Scientist: Which surface does our 93-residue minibinder cover? Its target is hydroxymethylglutaryl-CoA reductase from a Candidatus Bathyarchaeota archaeon.

Target sequence: MASYYLPYVKGSMENVDLDEDGVKETLVLKFQNRVGSGTASVDLKVFVDGVDYTEKSSIKIADGEPKPLKPNMYVTSYYGDEIAILINHGGEVKPGKHKVTLKISVNWETYETTIEDEVK

Starting binder: NKKRKFYNKFFTEASYEKFRQLLVKAGFSEGEASTTVSKLKKALGDQEDADLFEAQSTLESALAKVGEKYTNARQMIKFFLHVIDQTLARNNQ

Predicted starting complex, target first:
Amino acid sequence: MASYYLPYVKGSMENVDLDEDGVKETLVLKFQNRVGSGTASVDLKVFVDGVDYTEKSSIKIADGEPKPLKPNMYVTSYYGDEIAILINHGGEVKPGKHKVTLKISVNWETYETTIEDEVK
Amino acid sequence: NKKRKFYNKFFTEASYEKFRQLLVKAGFSEGEASTTVSKLKKALGDQEDADLFEAQSTLESALAKVGEKYTNARQMIKFFLHVIDQTLARNNQ
């Protein structure tokens, strides 16, 4: 089994207003890099309550710029980095309990996880 | 002049075995595939410029040999070329 350990930060699921237009249009989920430092080729698919939001999603490593998800994108991360997934749902995801499914391929090893949390 | 080394924890023996298998599927002999992976592992392990240049040359040659239909093999070669470029750039800081 690959030694990838990316624990979800419980309670981190929240809607934010990234474009400062008064609408909290982006859902954020946070993880911590407990794997180690390195570069990986990443394929990530993102589903919120079964709806595919991959093409509206970005990944942000630590204090770096968010990068839109694309197939086989290259990601560099250091041990202890906060990794955020940003989902621009445009207001379709209301506050309350939601299920986010991530289908993740890291260096061609595939994993799937579903995270349920209260969106603030 | 030696800089801090950036040891990649996202590569495992399984990763390198997958790469070897993709090269064989793309038409490499078992020996060629094993040698290519071995040079890559050595270069990423010791991160010496000479070994990185040798791995880079080996992977560029591999990319030229691998037919366009073998997209997974080509993607993995390009990825490792990217990692080698990163390492060379880091050495040159």

Colleague: It covers several strands and their adjoining loops. The binder's loop from Phe6 to Phe11 lies along target Val35 to Ala40, while its fourth helix meets target Thr39, Tyr74 and Trp108. All structures and binding effects here are model predictions, not experimental findings.

Scientist: Taking that binder as our working design, does lysine in place of its Ala14 strengthen the hold?

Colleague: No, predicted binding stays roughly where it was. Both side chains only graze target Glu109 from the first helix, so the opposite charges do not pair up. We keep the working design unless a mutant improves on it.

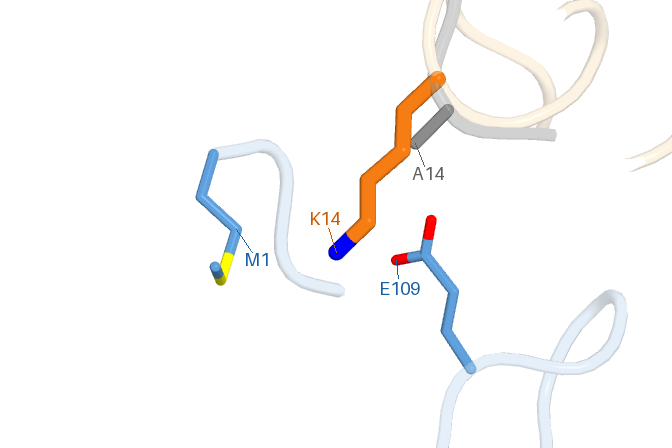
Lysine in place of Ala14 near target Glu109, with the old side chain gray, the new one orange and target residues blue. Here and below, any dashes link polar atoms that lie close in one sampled model; the description keeps to bonds found in a majority of the models.

Scientist: Would it bind better or worse with tryptophan in place of Phe11, arginine in place of Met76 and leucine in place of Gln86?

Colleague: Far worse, by prediction, with no reliable pose. Originally, Phe11 rests against target Asn107, Met76 against target Trp108, and Gln86 hydrogen-bonds to target Thr39 and Thr76. Disturbing any of these could be responsible.

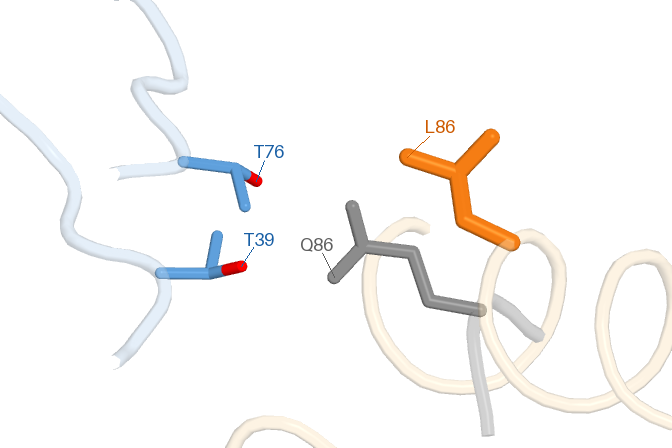
Leucine in place of Gln86, overlaid on the earlier pose beside target Thr39 and Thr76.

Scientist: What is expected from serine in place of Tyr7, arginine in place of Met76 and arginine in place of Lys78?

Colleague: Probably greatly diminished binding, and the placement becomes uncertain. Tyr7 and Lys78 only skim the target. Both triple mutants put a charge where methionine meets target Trp108, which makes Arg76 a suspect, though it is not isolated.

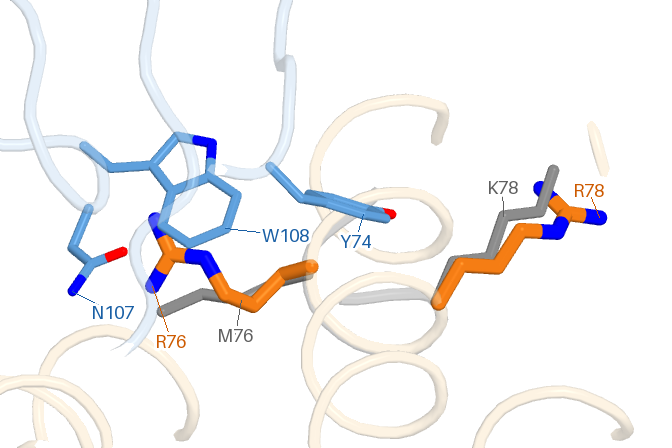
Arginines in place of Met76 and Lys78, overlaid on the earlier pose near target Tyr74 and Trp108.

Scientist: With valine in place of His82, would the binder hold more firmly?

Colleague: No, less firmly in the model. Both residues lie against target Tyr74, but binder Gln75 loses its hydrogen bond to target Asn72. Histidine's flat ring may suit tyrosine better, and valine is also less comfortable in a helix.

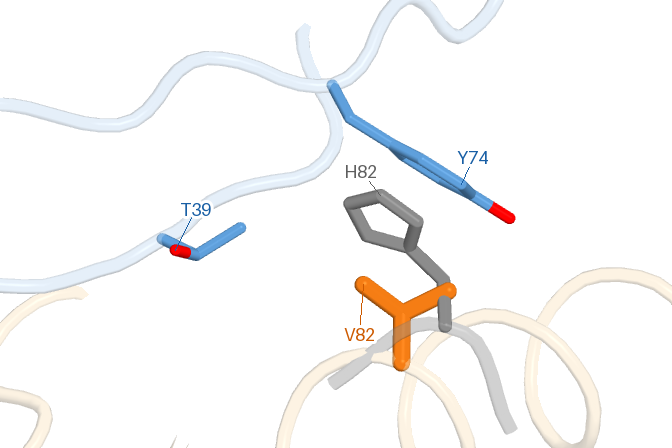
Valine in place of His82, with target Thr39 and Tyr74.

Scientist: Does alanine in place of Val83 favour or disfavour binding?

Colleague: It disfavours predicted binding. This fourth-helix position gives up a faint contact with target Thr39, and binder Phe10 loses its packing there too. Valine's bulk may support the neighbouring interface.

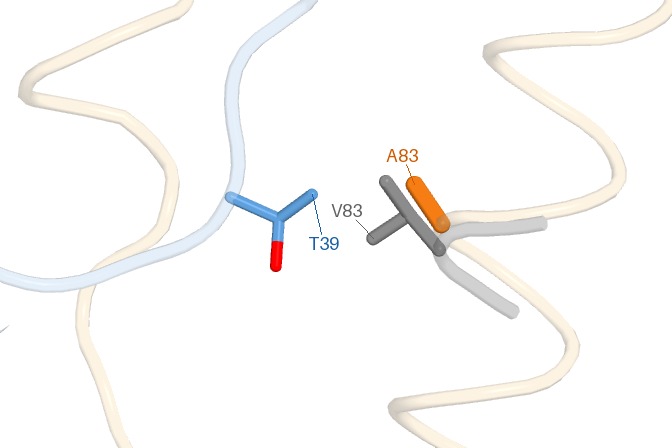
Alanine in place of Val83, with target Thr39.

Scientist: How would you rate asparagine in place of Phe10: better, worse or a tie?

Colleague: Worse, as computed. Phenylalanine covers target Val35, Gly38, Thr39 and Ala40. Asparagine instead hydrogen-bonds to the backbone of target Ser37, and nearby binder loop residues shed contacts. That bond seems poor compensation for the ring's broad packing.

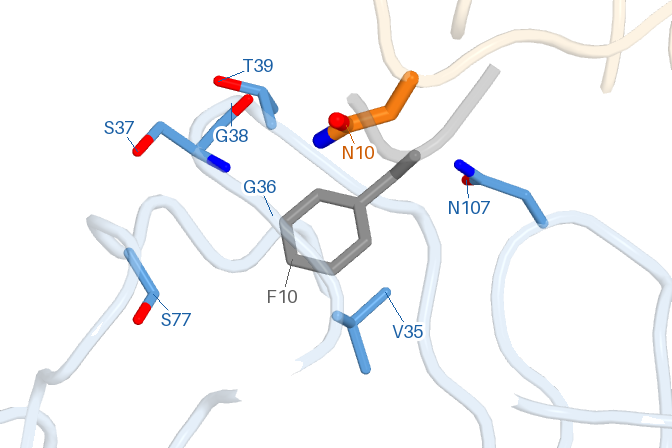
Asparagine in place of Phe10, beside target Val35 through Thr39.

Scientist: Do leucines in place of Arg4, Phe6 and Gln86 strengthen the hold?

Colleague: No, modelled binding gets weaker. Position 4 has no lasting contact either way. Leu6 keeps target Ser37 and Tyr78 but loses Gly38, while Leu86 touches target Thr39 without glutamine's hydrogen bonds to the threonines. Either loss could matter.

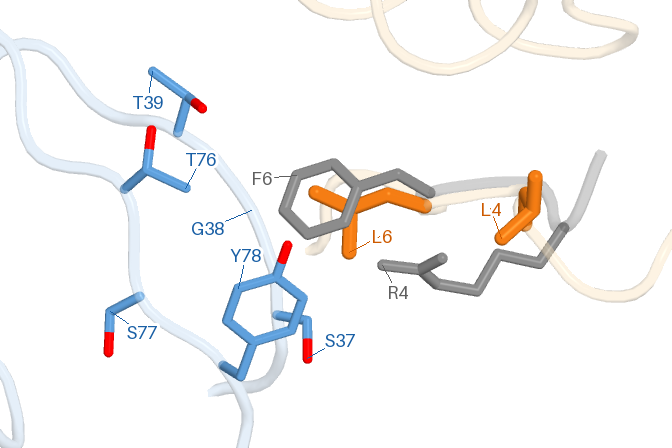
Leucines in place of Phe6 and Arg4, with target Ser37, Gly38 and Tyr78.

Scientist: Would binding be better or worse with asparagine in place of Asp46?

Colleague: Neither, it is predicted to be similar. This second-helix position makes no steady contact, charged or neutral. Binder Phe11 and Gln75 lose contacts with target Asn107 and Asn72, apparently at little cost.

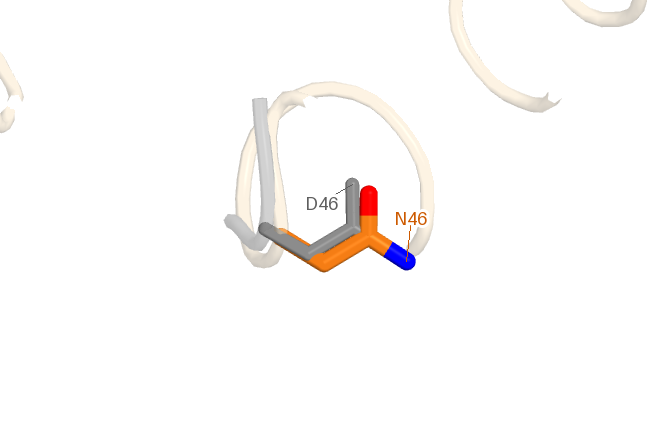
Asparagine in place of Asp46, with no target residue close enough to show.

Scientist: What should we expect from glutamate in place of Asn8, glycine in place of Lys78 and lysine in place of Phe79?

Colleague: Probably much weaker binding, and the model cannot place the binder dependably. Asn8 normally bonds to the backbone of target Thr39, while Phe79 sits among target Thr39, Ala40, Ser41, Tyr74 and Trp108. Burying charges could be costly, and glycine may loosen the helix.

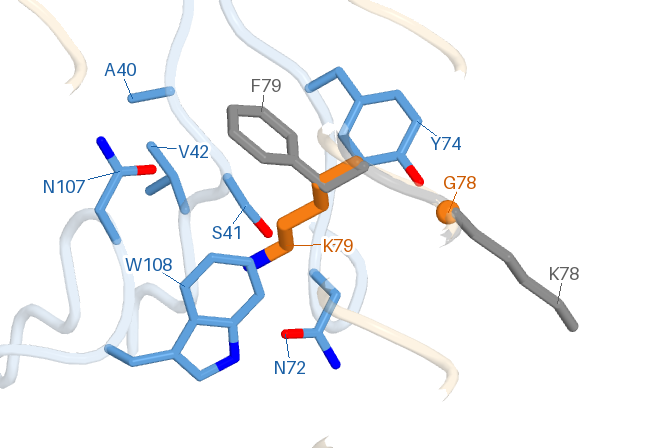
Lysine in place of Phe79 and glycine in place of Lys78, overlaid on the earlier pose near target Tyr74 and Trp108.

Scientist: Would threonine in place of Asn8, aspartate in place of Phe10 and valine in place of Gln86 give a firmer hold?

Colleague: No, a far looser one is predicted, without a trustworthy pose. All three original residues contact target Thr39, so the mutant may sacrifice both packing and hydrogen bonds around that strand.

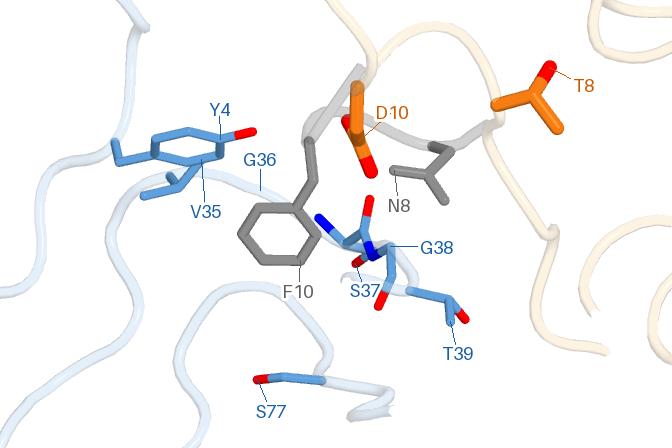
Aspartate in place of Phe10 and threonine in place of Asn8, overlaid on the earlier pose along target Val35 through Thr39.

Scientist: Do lysine in place of Ala14, alanine in place of Leu22 and asparagine in place of Gln75 favour or disfavour binding?

Colleague: They strongly favour predicted binding, and this mutant becomes the working design. Lys14 now forms a salt bridge with target Glu109, the shorter Asn75 lacks glutamine's bond to target Asn72, and position 22 stays off the interface. Binder Lys18 and Phe80 gain packing against target Trp108. Since Lys14 alone makes little difference, the combination may let the helices settle differently, but no single substitution earns the credit.

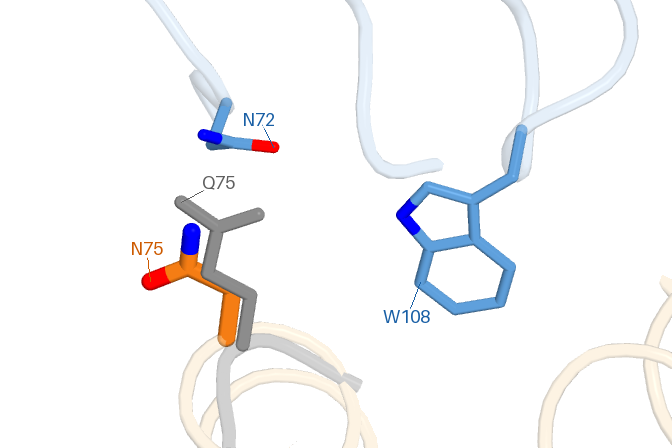
Asparagine in place of Gln75, with target Asn72 and Trp108.

Scientist: Is glutamate in place of Gln86 better, worse or a tie?

Colleague: A predicted tie, so glutamine stays. Glutamate has the same reach and preserves the hydrogen bonds to target Thr39 and Thr76, whose hydroxyls can donate to either side chain.

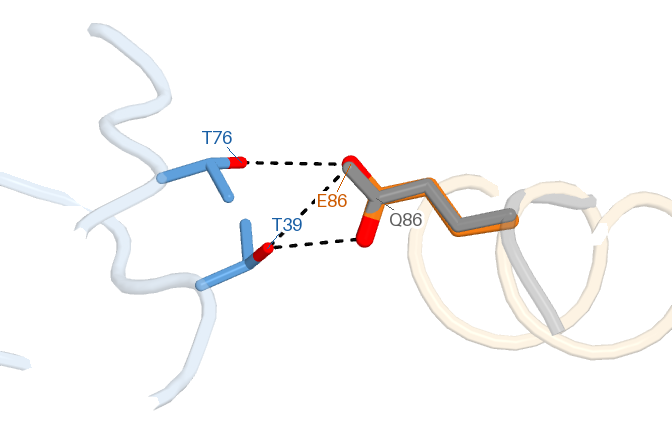
Glutamate in place of Gln86, with target Thr39 and Thr76.

Scientist: Does glutamine in place of Phe79 strengthen binding?

Colleague: No, computed binding gets far weaker, and no convincing pose remains. The ring normally spans target Thr39 to Ser41, Tyr74 and Trp108. A flexible polar amide presumably cannot fill that partly aromatic site.

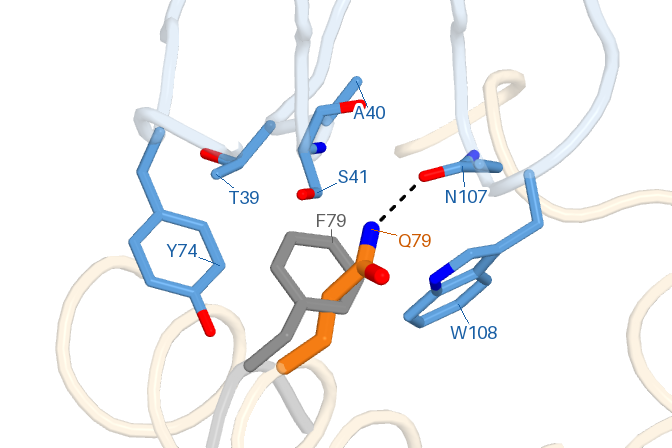
Glutamine in place of Phe79, among target Thr39, Tyr74 and Trp108.

Scientist: Would it bind better or worse with isoleucine in place of Phe11?

Colleague: Better, the model says, and Ile11 joins the working design. Phenylalanine brushes target Thr39 and Asn107, isoleucine only the latter. However, binder Asn8 gains packing against target Thr39, and binder Phe10 against target Val106. The benefit may be indirect, through a better-seated loop.

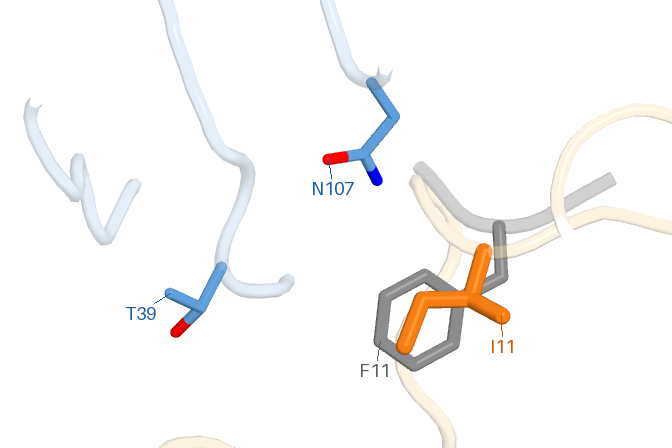
Isoleucine in place of Phe11, with target Thr39 and Asn107.

Scientist: What is the expected outcome of arginine in place of Lys9, leucine in place of Phe79 and asparagine in place of Gln86?

Colleague: Sharply diminished binding is expected. Arg9 preserves lysine's contacts. Leu79 keeps target Tyr74 and Trp108 but loses Thr39 to Ser41 and Asn107, and Asn86 seems too short to reach the target threonines. Both losses plausibly contribute.

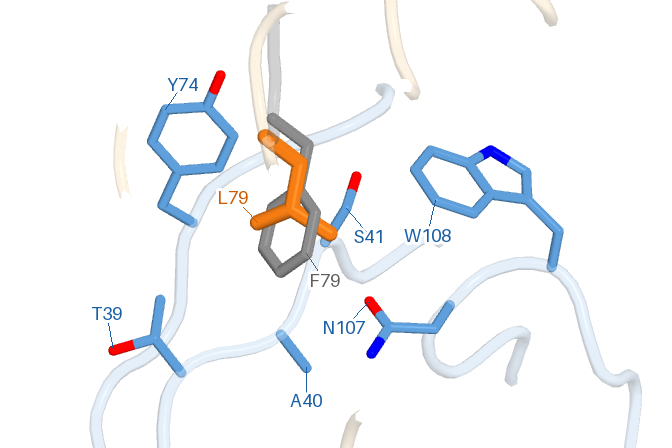
Leucine in place of Phe79, with target Thr39 to Ser41, Tyr74 and Trp108.

Scientist: Would it hold more firmly with glycine in place of Lys9, isoleucine in place of Lys14 and leucine in place of Phe79?

Colleague: No, far less firmly, by prediction. Gly9 retains the backbone bond to target Ser37 but loses packing against Gly36, while Ile14 rests on target Glu109. Leu79 again covers less than phenylalanine, and binder Lys18 and Phe80 leave target Trp108. Hydrophobicity alone may be insufficient at position 79.

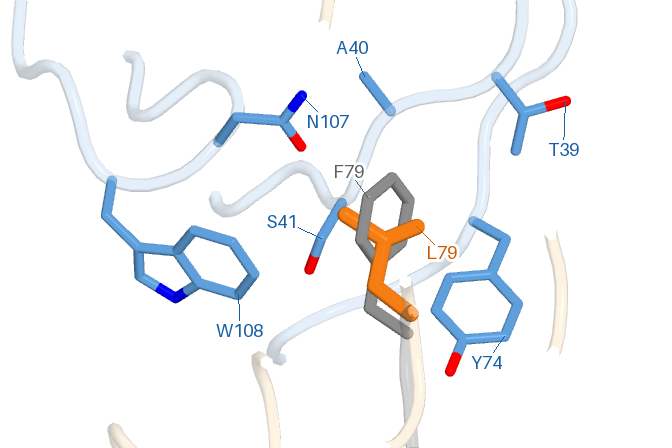
Leucine in place of Phe79, with target Ser41, Tyr74 and Trp108.

Scientist: Do glutamate in place of Lys9, aspartate in place of Phe10 and isoleucine in place of Phe80 favour or disfavour binding?

Colleague: They heavily disfavour modelled binding. Both acids add hydrogen bonds to the target backbone, but Asp10 loses target Val35 and Val106, and Ile80 loses target Trp108. The missing nonpolar packing probably outweighs the new bonds.

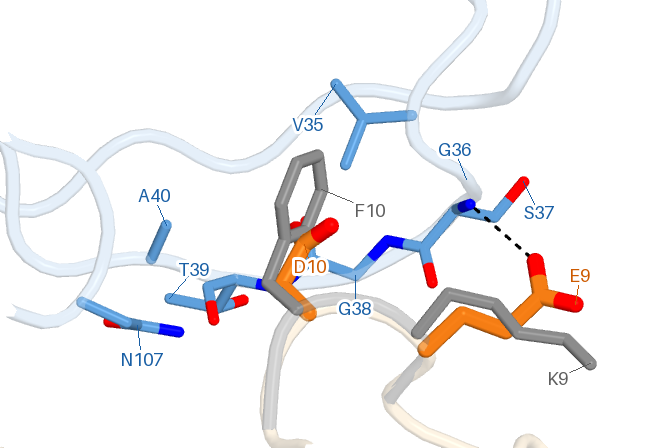
Aspartate in place of Phe10 and glutamate in place of Lys9, along target Val35 through Ala40.

Scientist: Better, worse or a tie for asparagine in place of Lys14?

Colleague: A tie in the predictions, so lysine stays. In the current working design it only grazes target Glu109, which forms a salt bridge with binder Lys18. Asparagine hydrogen-bonds to that glutamate, suggesting position 14 need not be charged.

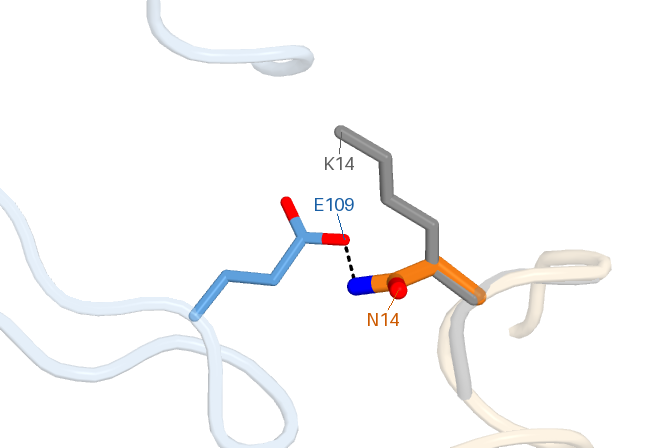
Asparagine in place of Lys14, with target Glu109.

Scientist: Do arginine in place of Phe10, aspartate in place of Asn75 and arginine in place of Lys78 strengthen the hold?

Colleague: No, predicted binding weakens. Arg10 keeps much of the ring's packing and reaches target Tyr5, but loses target Ser37 and Val106. Asp75 hydrogen-bonds to target Asn72, Arg78 remains peripheral, and binder Lys18 loses packing against target Glu109. These mixed changes single out no cause.

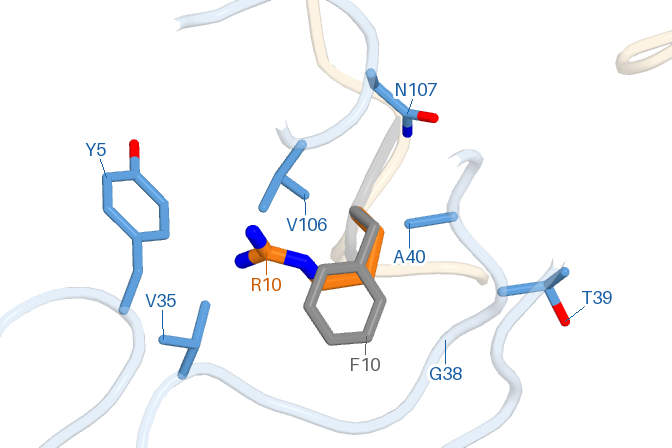
Arginine in place of Phe10, with target Tyr5, Val35 and Val106.

Scientist: Which design comes out best overall?

Colleague: The one with isoleucine in place of Phe11, lysine in place of Ala14, alanine in place of Leu22 and asparagine in place of Gln75. It is predicted to bind far better than the start, with a confidently modelled interface.

Its sequence is: NKKRKFYNKFITEKSYEKFRQALVKAGFSEGEASTTVSKLKKALGDQEDADLFEAQSTLESALAKVGEKYTNARNMIKFFLHVIDQTLARNNQ

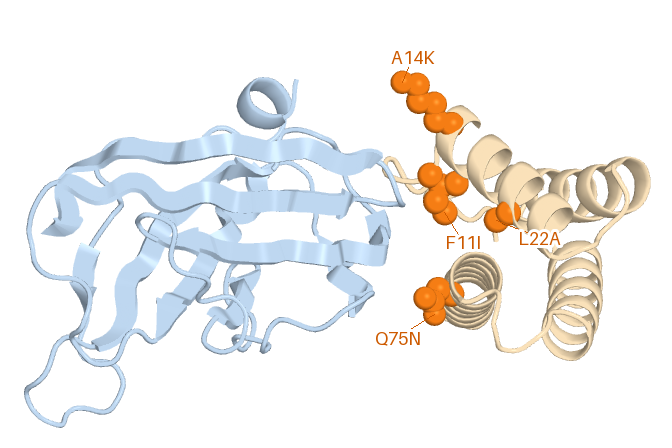
The final complex, with the target pale blue, the binder pale orange and side chains that differ from the start as orange spheres.

Scientist: So what does this target want from a binder?

Colleague: The predictions favour two aromatic anchors: Phe10 across the target's Val35 to Ala40 stretch, and Phe79 among target Thr39, Tyr74 and Trp108. They also favour surrounding that tryptophan with binder Met76, Phe80 and Lys18, whose charge pairs with target Glu109. Binder position 86 suits a polar side chain long enough to reach target Thr39 and Thr76, either glutamine or glutamate.

Around these, the predictions favour keeping the binder's His82, Val83 and loop hydrogen bonds from Asn8 and Lys9, with isoleucine at position 11. They argue against polar or charged replacements for either anchor and, less conclusively, against leucine at 79 or arginine at 76. Extra hydrogen bonds do not appear to repay the loss of aromatic packing.